User: A glutamate sits among leucines on a helical face of my target, the group 1 truncated hemoglobin from an Oxalobacteraceae bacterium. What does a nanobody need to bind there?

The target is: MPSAIEQTIFDQYGGIPVVTEIVRDFYKRVMRRPNLRRYFLNVDVDHLIQHQIAFVSIAMGRMPHHYVGRNMRAAHQGRGITGASFNLMLELLSDTLNAHGFAENDVLQVLANVSTYKSQIVER

The starting nanobody is: EVQLVESGGGLVQPGGSLRLSCVGSGRVVRINRVGWYRQAPGQEPEFLARILIHGFPLYADSVKGRFTISRDLAKSTVYLQMDYLKPEDTAVYYCNARDPRTDEEAWGQGTQVTVSS

In silico complex, binder last:
Amino acid sequence: MPSAIEQTIFDQYGGIPVVTEIVRDFYKRVMRRPNLRRYFLNVDVDHLIQHQIAFVSIAMGRMPHHYVGRNMRAAHQGRGITGASFNLMLELLSDTLNAHGFAENDVLQVLANVSTYKSQIVER
Amino acid sequence: EVQLVESGGGLVQPGGSLRLSCVGSGRVVRINRVGWYRQAPGQEPEFLARILIHGFPLYADSVKGRFTISRDLAKSTVYLQMDYLKPEDTAVYYCNARDPRTDEEAWGQGTQVTVSS
């Protein structure tokens, strides 16, 4: 069964402890940007970070559950996130993964995976 | 000192294509996010596309499918391929580099693109 067990980016880089560091660093970078910070002014940041740890883990190849997409839309509904703001969040995520030593192809894969959720996050 | 020089603009008929180039000094293209904006007279500048430090492209919805950003690290150059041009694409096109650590920006001088109807 040599091909039945593939190591995901999530597993390869150390699972939840590493994803937690990335998510916290990512939100520090987000909070430095006034045009992004506004999306989070009335949000319980610790609760948001837990949901984002789950999301980033899935983007790193942890097996997604079907209800994650429903929760993704519900979590972002009403925030007014634009395509421009989503793109900027991708830029900051790219910078964060790079700062934490992720290999180039792994960064590209995580960004591609996150991009597949754009229609559930962006409210045009 | 960061320097960016755009080229490749000009006059083109509707439906035509142009490829813009942005040559960056030193390691600018390798270590920065490099992108393209445009500004038509009397309008706010518009983001078009950006290539990230690992080569991941981002596009504004308004140009998705018609414009393609790419880079050549050996030539320190970022390209914007523009296809199916319309009169509404007439503008001055600017290259922009943004330092991912400081958010400091550098801008080129711009290159004029004119799509005649």

Reply: We can compare each variant with the running best, initially your starting nanobody. All structures and binding outcomes here are computed, not measured. Numbering is sequential along each chain, with no antibody scheme.

User: Does H54S/F56P/L58F make the nanobody bind better?

Reply: These CDR2 residues have no assignable contacts, because the starting design has no reliable pose. Predicted binding is worse, and the variant cannot be placed either. Losing two rings or constraining the backbone with proline might hurt, but the mutations' effects cannot be separated.

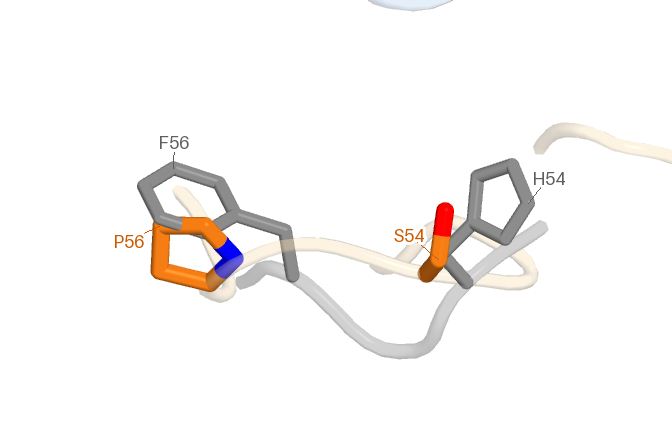
H54S and F56P, with the old binder laid onto the new pose, old side chains gray and new ones orange; target residues, otherwise blue, are too distant to draw. Throughout, dashed lines are the polar contacts of just the one model drawn; the text follows the consensus of the predictions, so the two can differ.

User: Is R50K/F56Y/D103S better or worse than the running best?

Reply: The partners of R50 and F56 in CDR2 and D103 in CDR3 are likewise undefined. Modelled binding drops, and the pose stays uncertain. Two mutations are conservative, while D103S removes a negative charge; none can be blamed alone.

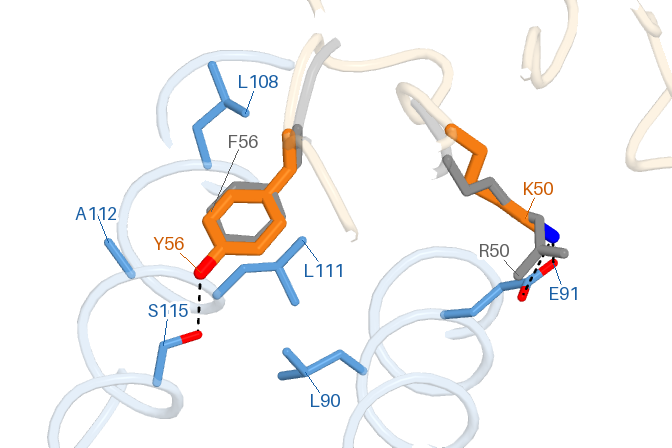
F56Y and R50K with target L90, E91, L108, L111, A112 and S115.

User: Is I53Y an upgrade?

Reply: What I53 touches from CDR2 is unclear at this stage. The mutation is a predicted downgrade, with no dependable placement. The larger tyrosine may fit the loop less well than a compact, branched side chain.

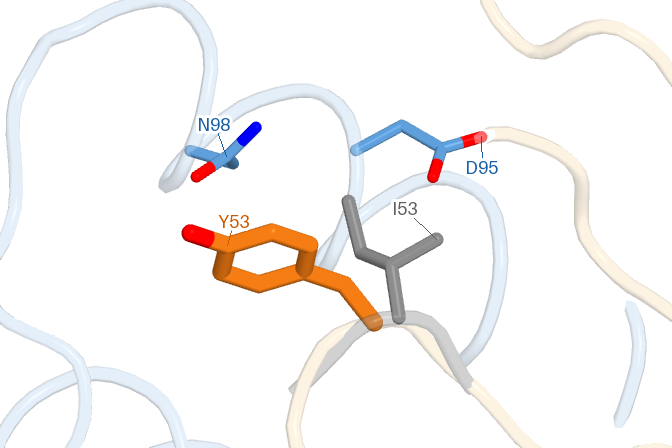
I53Y with target D95 and N98.

User: Does L58V represent an improvement?

Reply: L58, toward the end of CDR2, has no established partner. The prediction is a regression, still without a settled pose. Valine remains hydrophobic but is shorter and branches nearer the backbone, so leucine's particular shape may matter.

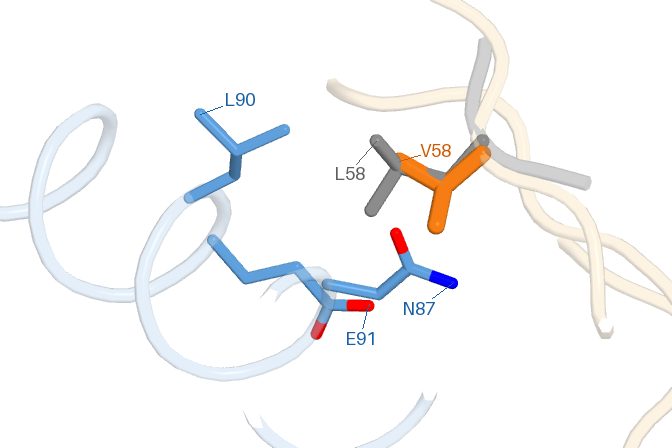
L58V with target N87, L90 and E91.

User: Does F56I weaken or strengthen the association?

Reply: The surroundings of the binder's F56 ring are unresolved. Isoleucine is expected to weaken the association, and its own contacts are uncertain. Since both residues are nonpolar, hydrophobicity alone seems insufficient here.

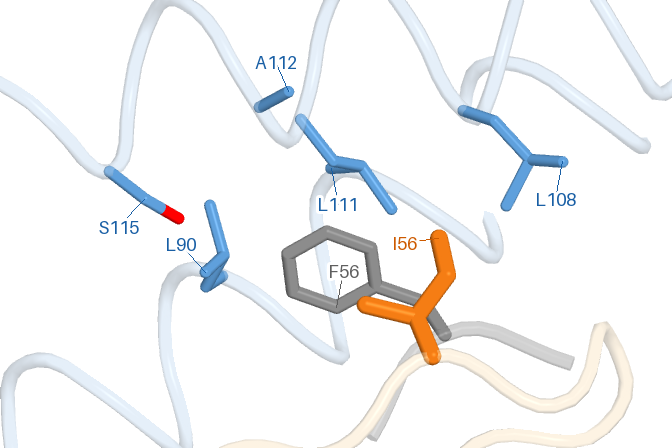
F56I with target L90, L108, L111, A112 and S115.

User: Can you tell me whether L52A improves or worsens binding?

Reply: L52 lies in CDR2, with no trustworthy contacts so far. Alanine worsens predicted binding and leaves the pose in doubt. Trimming leucine to a methyl group may remove useful packing surface.

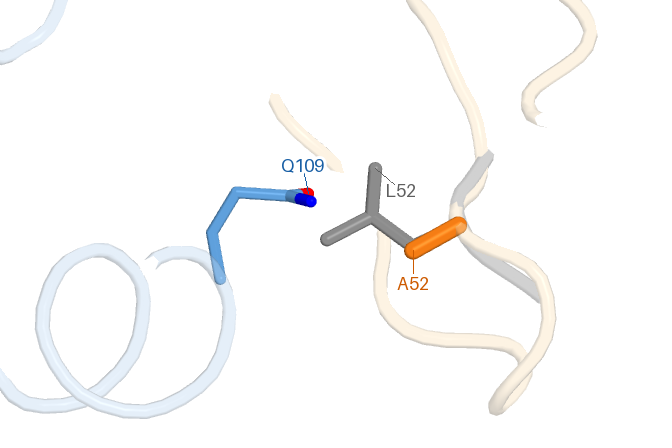
L52A with target Q109, the old binder laid onto the new pose.

User: Does F56R/L58F/P100E make it bind better?

Reply: Neither the two CDR2 residues nor P100 in CDR3 has a defined partner. Computed binding is worse, and no clear pose emerges. The variant adds two charges, enlarges a leucine and frees a proline-constrained backbone, any of which could contribute.

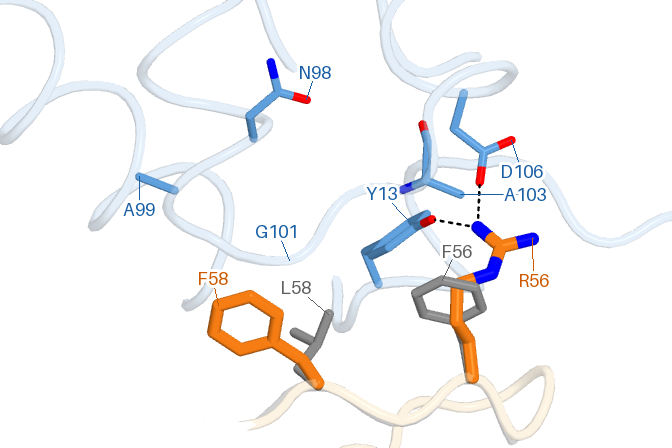
F56R and L58F with target Y13, N98, A99, G101, A103 and D106, the old binder overlaid on the new pose.

User: Would L52N bind better or worse than the running best?

Reply: This replaces the same unplaced CDR2 leucine, and binding is predicted to drop. Asparagine's contacts are uncertain too. It is close to leucine in size but polar, suggesting that nonpolar character counts here.

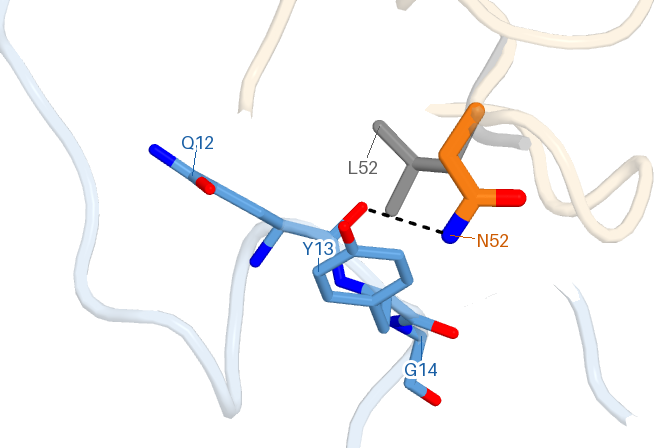
L52N with target Q12, Y13 and G14, the old binder overlaid on the new pose.

User: Is L52D an upgrade over the running best?

Reply: With the leucine's partners still unknown, the prediction is a downgrade, again without a reliable pose. Alanine, asparagine and aspartate all give up hydrophobic surface, a plausible common cause.

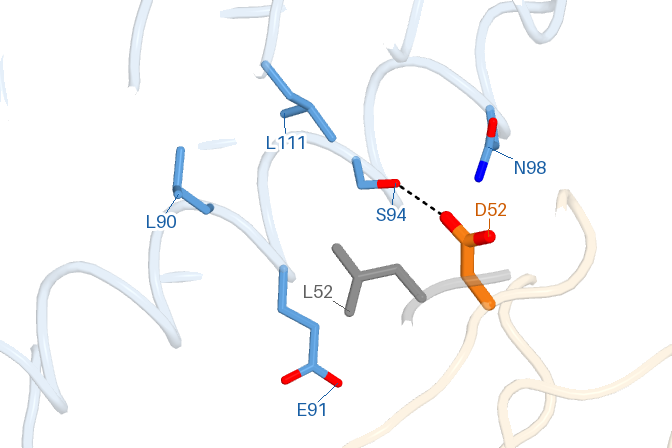
L52D with target L90, E91, S94, N98 and L111.

User: Is L52N/H54F/L58D an improvement?

Reply: None of these CDR2 residues can be paired with a target residue. The variant is a modelled regression, its placement unresolved. L52N is already unfavorable alone, so this says little about H54F or L58D individually.

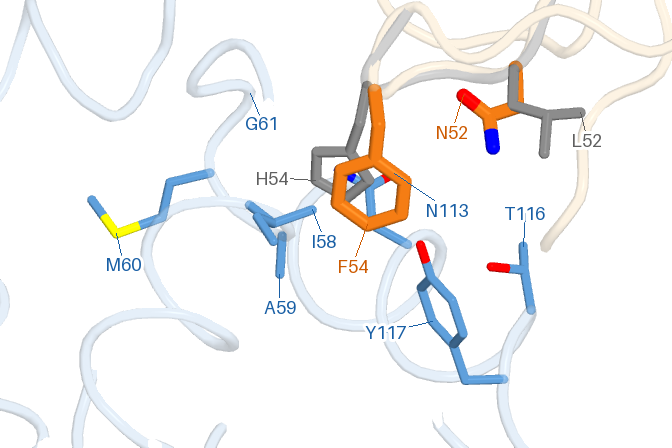
H54F and L52N with target I58, A59, M60, G61, N113, T116 and Y117, the old binder overlaid on the new pose.

User: Does G55K strengthen or weaken the association?

Reply: G55 in CDR2 has no side chain and no known contact. Lysine weakens the predicted association, and the pose remains doubtful. Glycine permits backbone angles that other residues resist, which this loop may need.

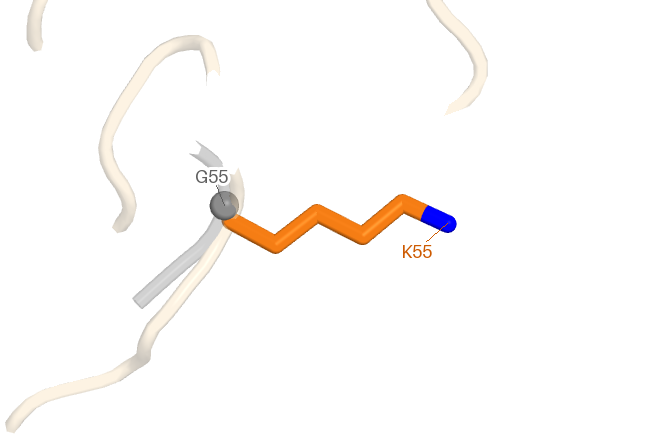
G55K, the old binder overlaid on the new pose, with no target residue near enough to draw.

User: Does F56S improve or worsen binding?

Reply: The binder's F56 still lacks an assigned partner. Serine worsens computed binding and yields no firm pose. Together with F56I, this suggests that a large aromatic side chain is useful here.

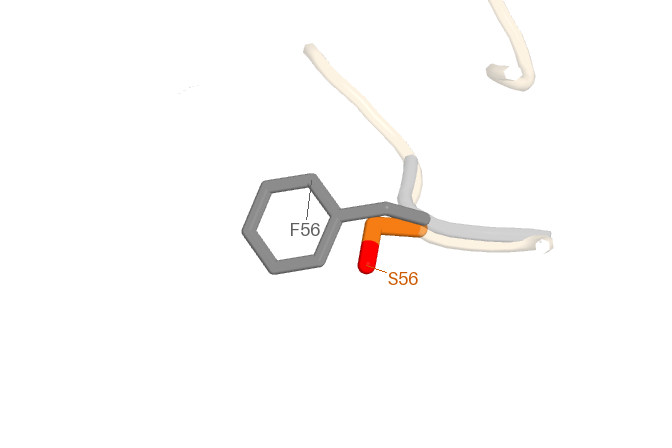
F56S, the old binder overlaid on the new pose, with no target residue in range.

User: Does G55M make the nanobody bind better?

Reply: The glycine's position against the target is undetermined. With methionine, predicted binding is worse and the placement stays unclear. An uncharged replacement also loses, so lysine's charge is unlikely to be the whole explanation.

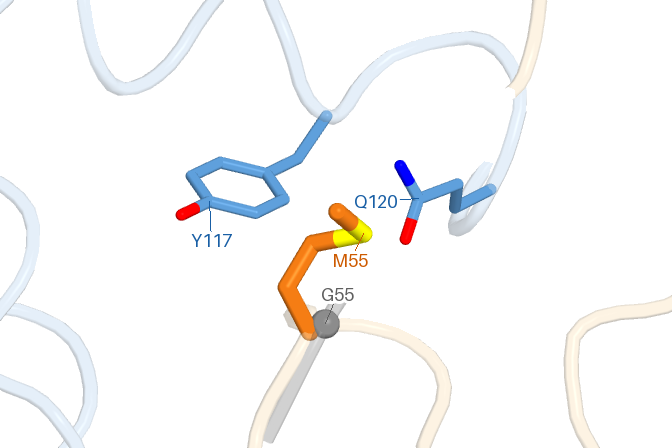
G55M with target Y117 and Q120, the old binder overlaid on the new pose.

User: And G55R, better or worse than the running best?

Reply: Again there are no glycine contacts to compare. Expected binding drops, with no convincing pose. Three long side chains now lose here, consistent with a need for flexibility or simply for a small residue.

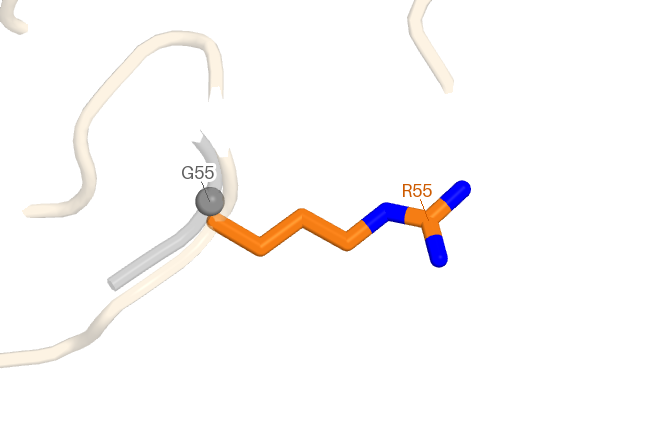
G55R, the old binder overlaid on the new pose, with no target residue close enough to show.

User: Is P57L an upgrade?

Reply: P57 follows F56 in CDR2, and its contacts are equally undefined. Yes, it is a predicted upgrade, and P57L is carried forward as the running best. The nanobody can now be placed, yet L57 makes no consistent contact with the target. Removing proline's constraint may let neighboring residues settle, though direct contacts do not explain the gain.

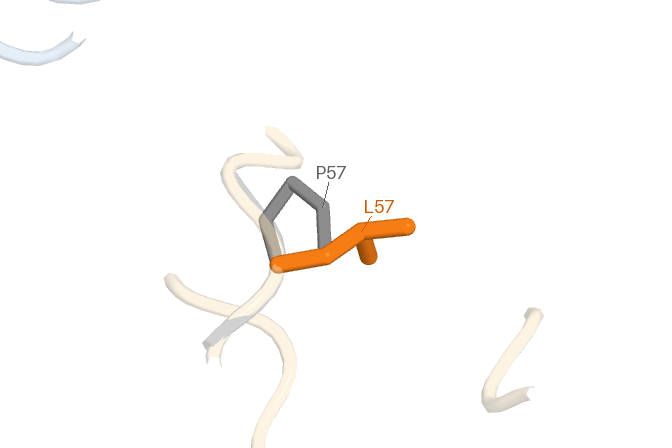
P57L, with no target residue near enough to draw.

User: Does adding V34M represent an improvement?

Reply: V34 in CDR1 has no persistent contact with the target. Methionine is a predicted regression, and the pose becomes unreliable again. This position usually points into a nanobody's core, so a longer side chain might disturb the support for the loops. Valine stays.

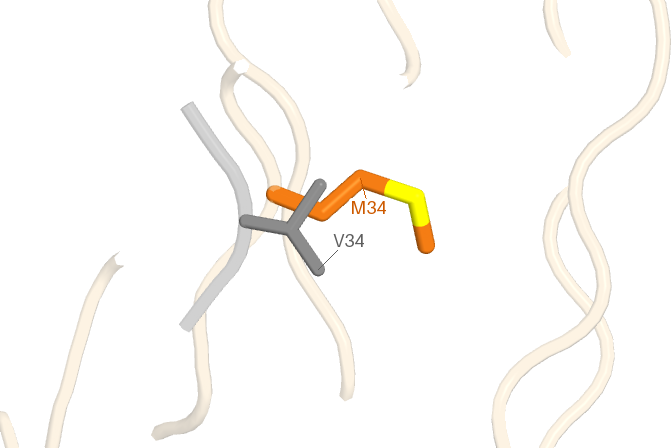
V34M, with no target residue in range.

User: Does N32G/R33H/R101E weaken or strengthen the association?

Reply: In the running best, N32 in CDR1 and R101 in CDR3 make no steady target contact. The binder's R33, in CDR1, rests against target E91 and forms salt bridges with E91 and D95, but also lies near the target's own positively charged R33.

The variant greatly strengthens the predicted association and becomes the running best. H33 still lies against E91 and hydrogen-bonds to D95, while G32 and E101 find no lasting partner. Elsewhere, binder I53 loses its packing with target N98, and binder L58 with target E91.

A shorter, mostly neutral histidine plausibly engages the acidic pair without repelling the target's arginine, outweighing the lost salt bridges. However, G32 could reshape CDR1 and E101 shifts the overall charge, so the credit belongs to the three together.

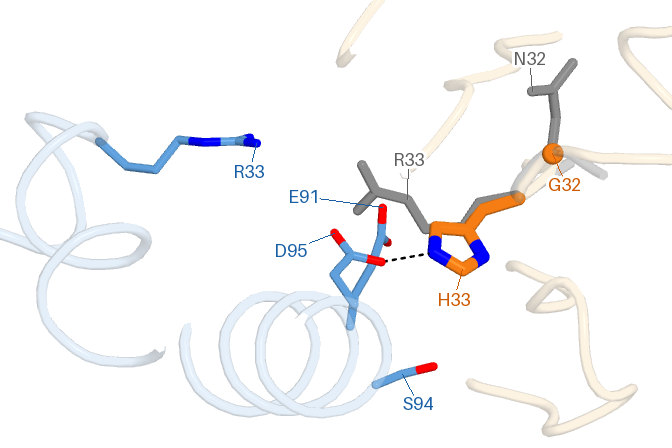
R33H and N32G with target R33, E91, S94 and D95.

User: Can you tell me whether H54R/G55R/D103M improves or worsens binding?

Reply: In CDR2, H54 nestles against target E104, V107 and L108, and G55 grazes L108. In CDR3, D103 forms a salt bridge with target R33. The variant makes predicted binding far worse, so it is not kept.

R54 holds no steady contact. R55 packs against target E104 and L108, with a salt bridge to E104 and a hydrogen bond to N105, while M103 only brushes target R33, L92 and D95. Binder I53 regains its contact with target N98, but binder R50 stops packing against E91, and framework D61 loses its salt bridge to target K118.

The new contacts apparently cannot repay the loss of the histidine's fit and the existing charge pairs. G55R is also unfavorable alone in the starting design, though its share here is unknown.

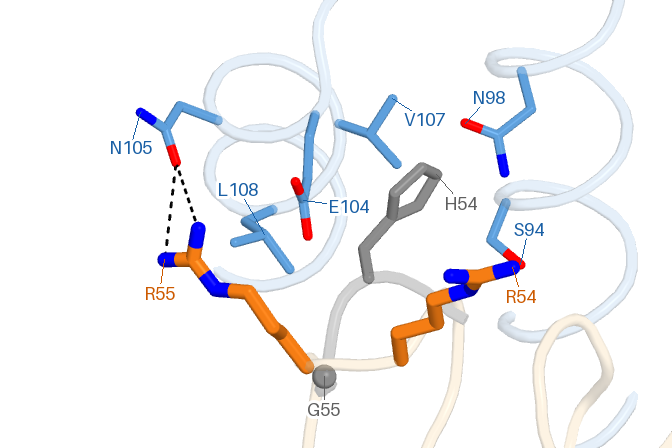
H54R and G55R with target S94, N98, E104, N105, V107 and L108.

User: Which design is best overall?

Reply: The one carrying N32G/R33H/P57L/R101E. It is predicted to bind far better than the start, with moderate confidence in its interface.

Its sequence is: EVQLVESGGGLVQPGGSLRLSCVGSGRVVRIGHVGWYRQAPGQEPEFLARILIHGFLLYADSVKGRFTISRDLAKSTVYLQMDYLKPEDTAVYYCNARDPETDEEAWGQGTQVTVSS

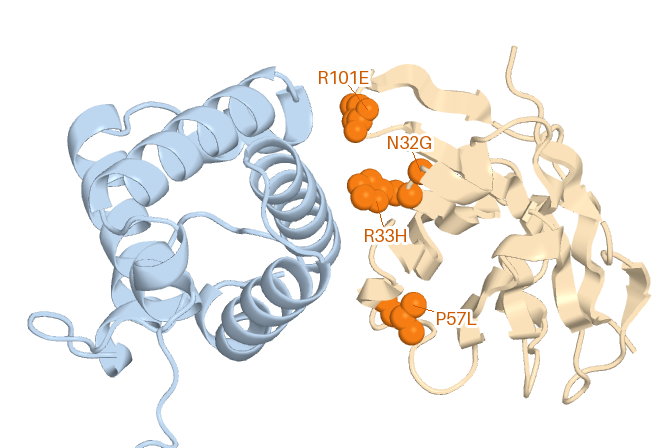
The whole final complex, with the target pale blue, the binder pale orange and side chains that differ from the start as orange spheres.

User: What does this target want from a binder?

Reply: The predictions favor a binder that surrounds target E91 and D95. Binder R50 and R98 both pack against E91 and form salt bridges with it, and R98 also pairs with D95. H33 and L52 add packing on E91, while H33 hydrogen-bonds to D95 and P100 rests against it.

Beside that acidic center, they favor rings and nonpolar side chains in CDR2: H54 against target E104, V107 and L108, F56 on the hydrophobic patch of L108, L111 and A112, and L58 against N87 and L90. Acidic residues suit the basic edges, where binder D103 pairs with target R33, and D61 with target K118 and R124.

The predictions also favor leucine over proline at binder position 57, and G32, H33 and E101 as a set. They disfavor small or polar replacements for L52, tyrosine at 53, long side chains at 55, losing the ring at 56 and shortening L58. Extra positive charge near target R33 is probably best avoided too, since binder R98 already sits close to it.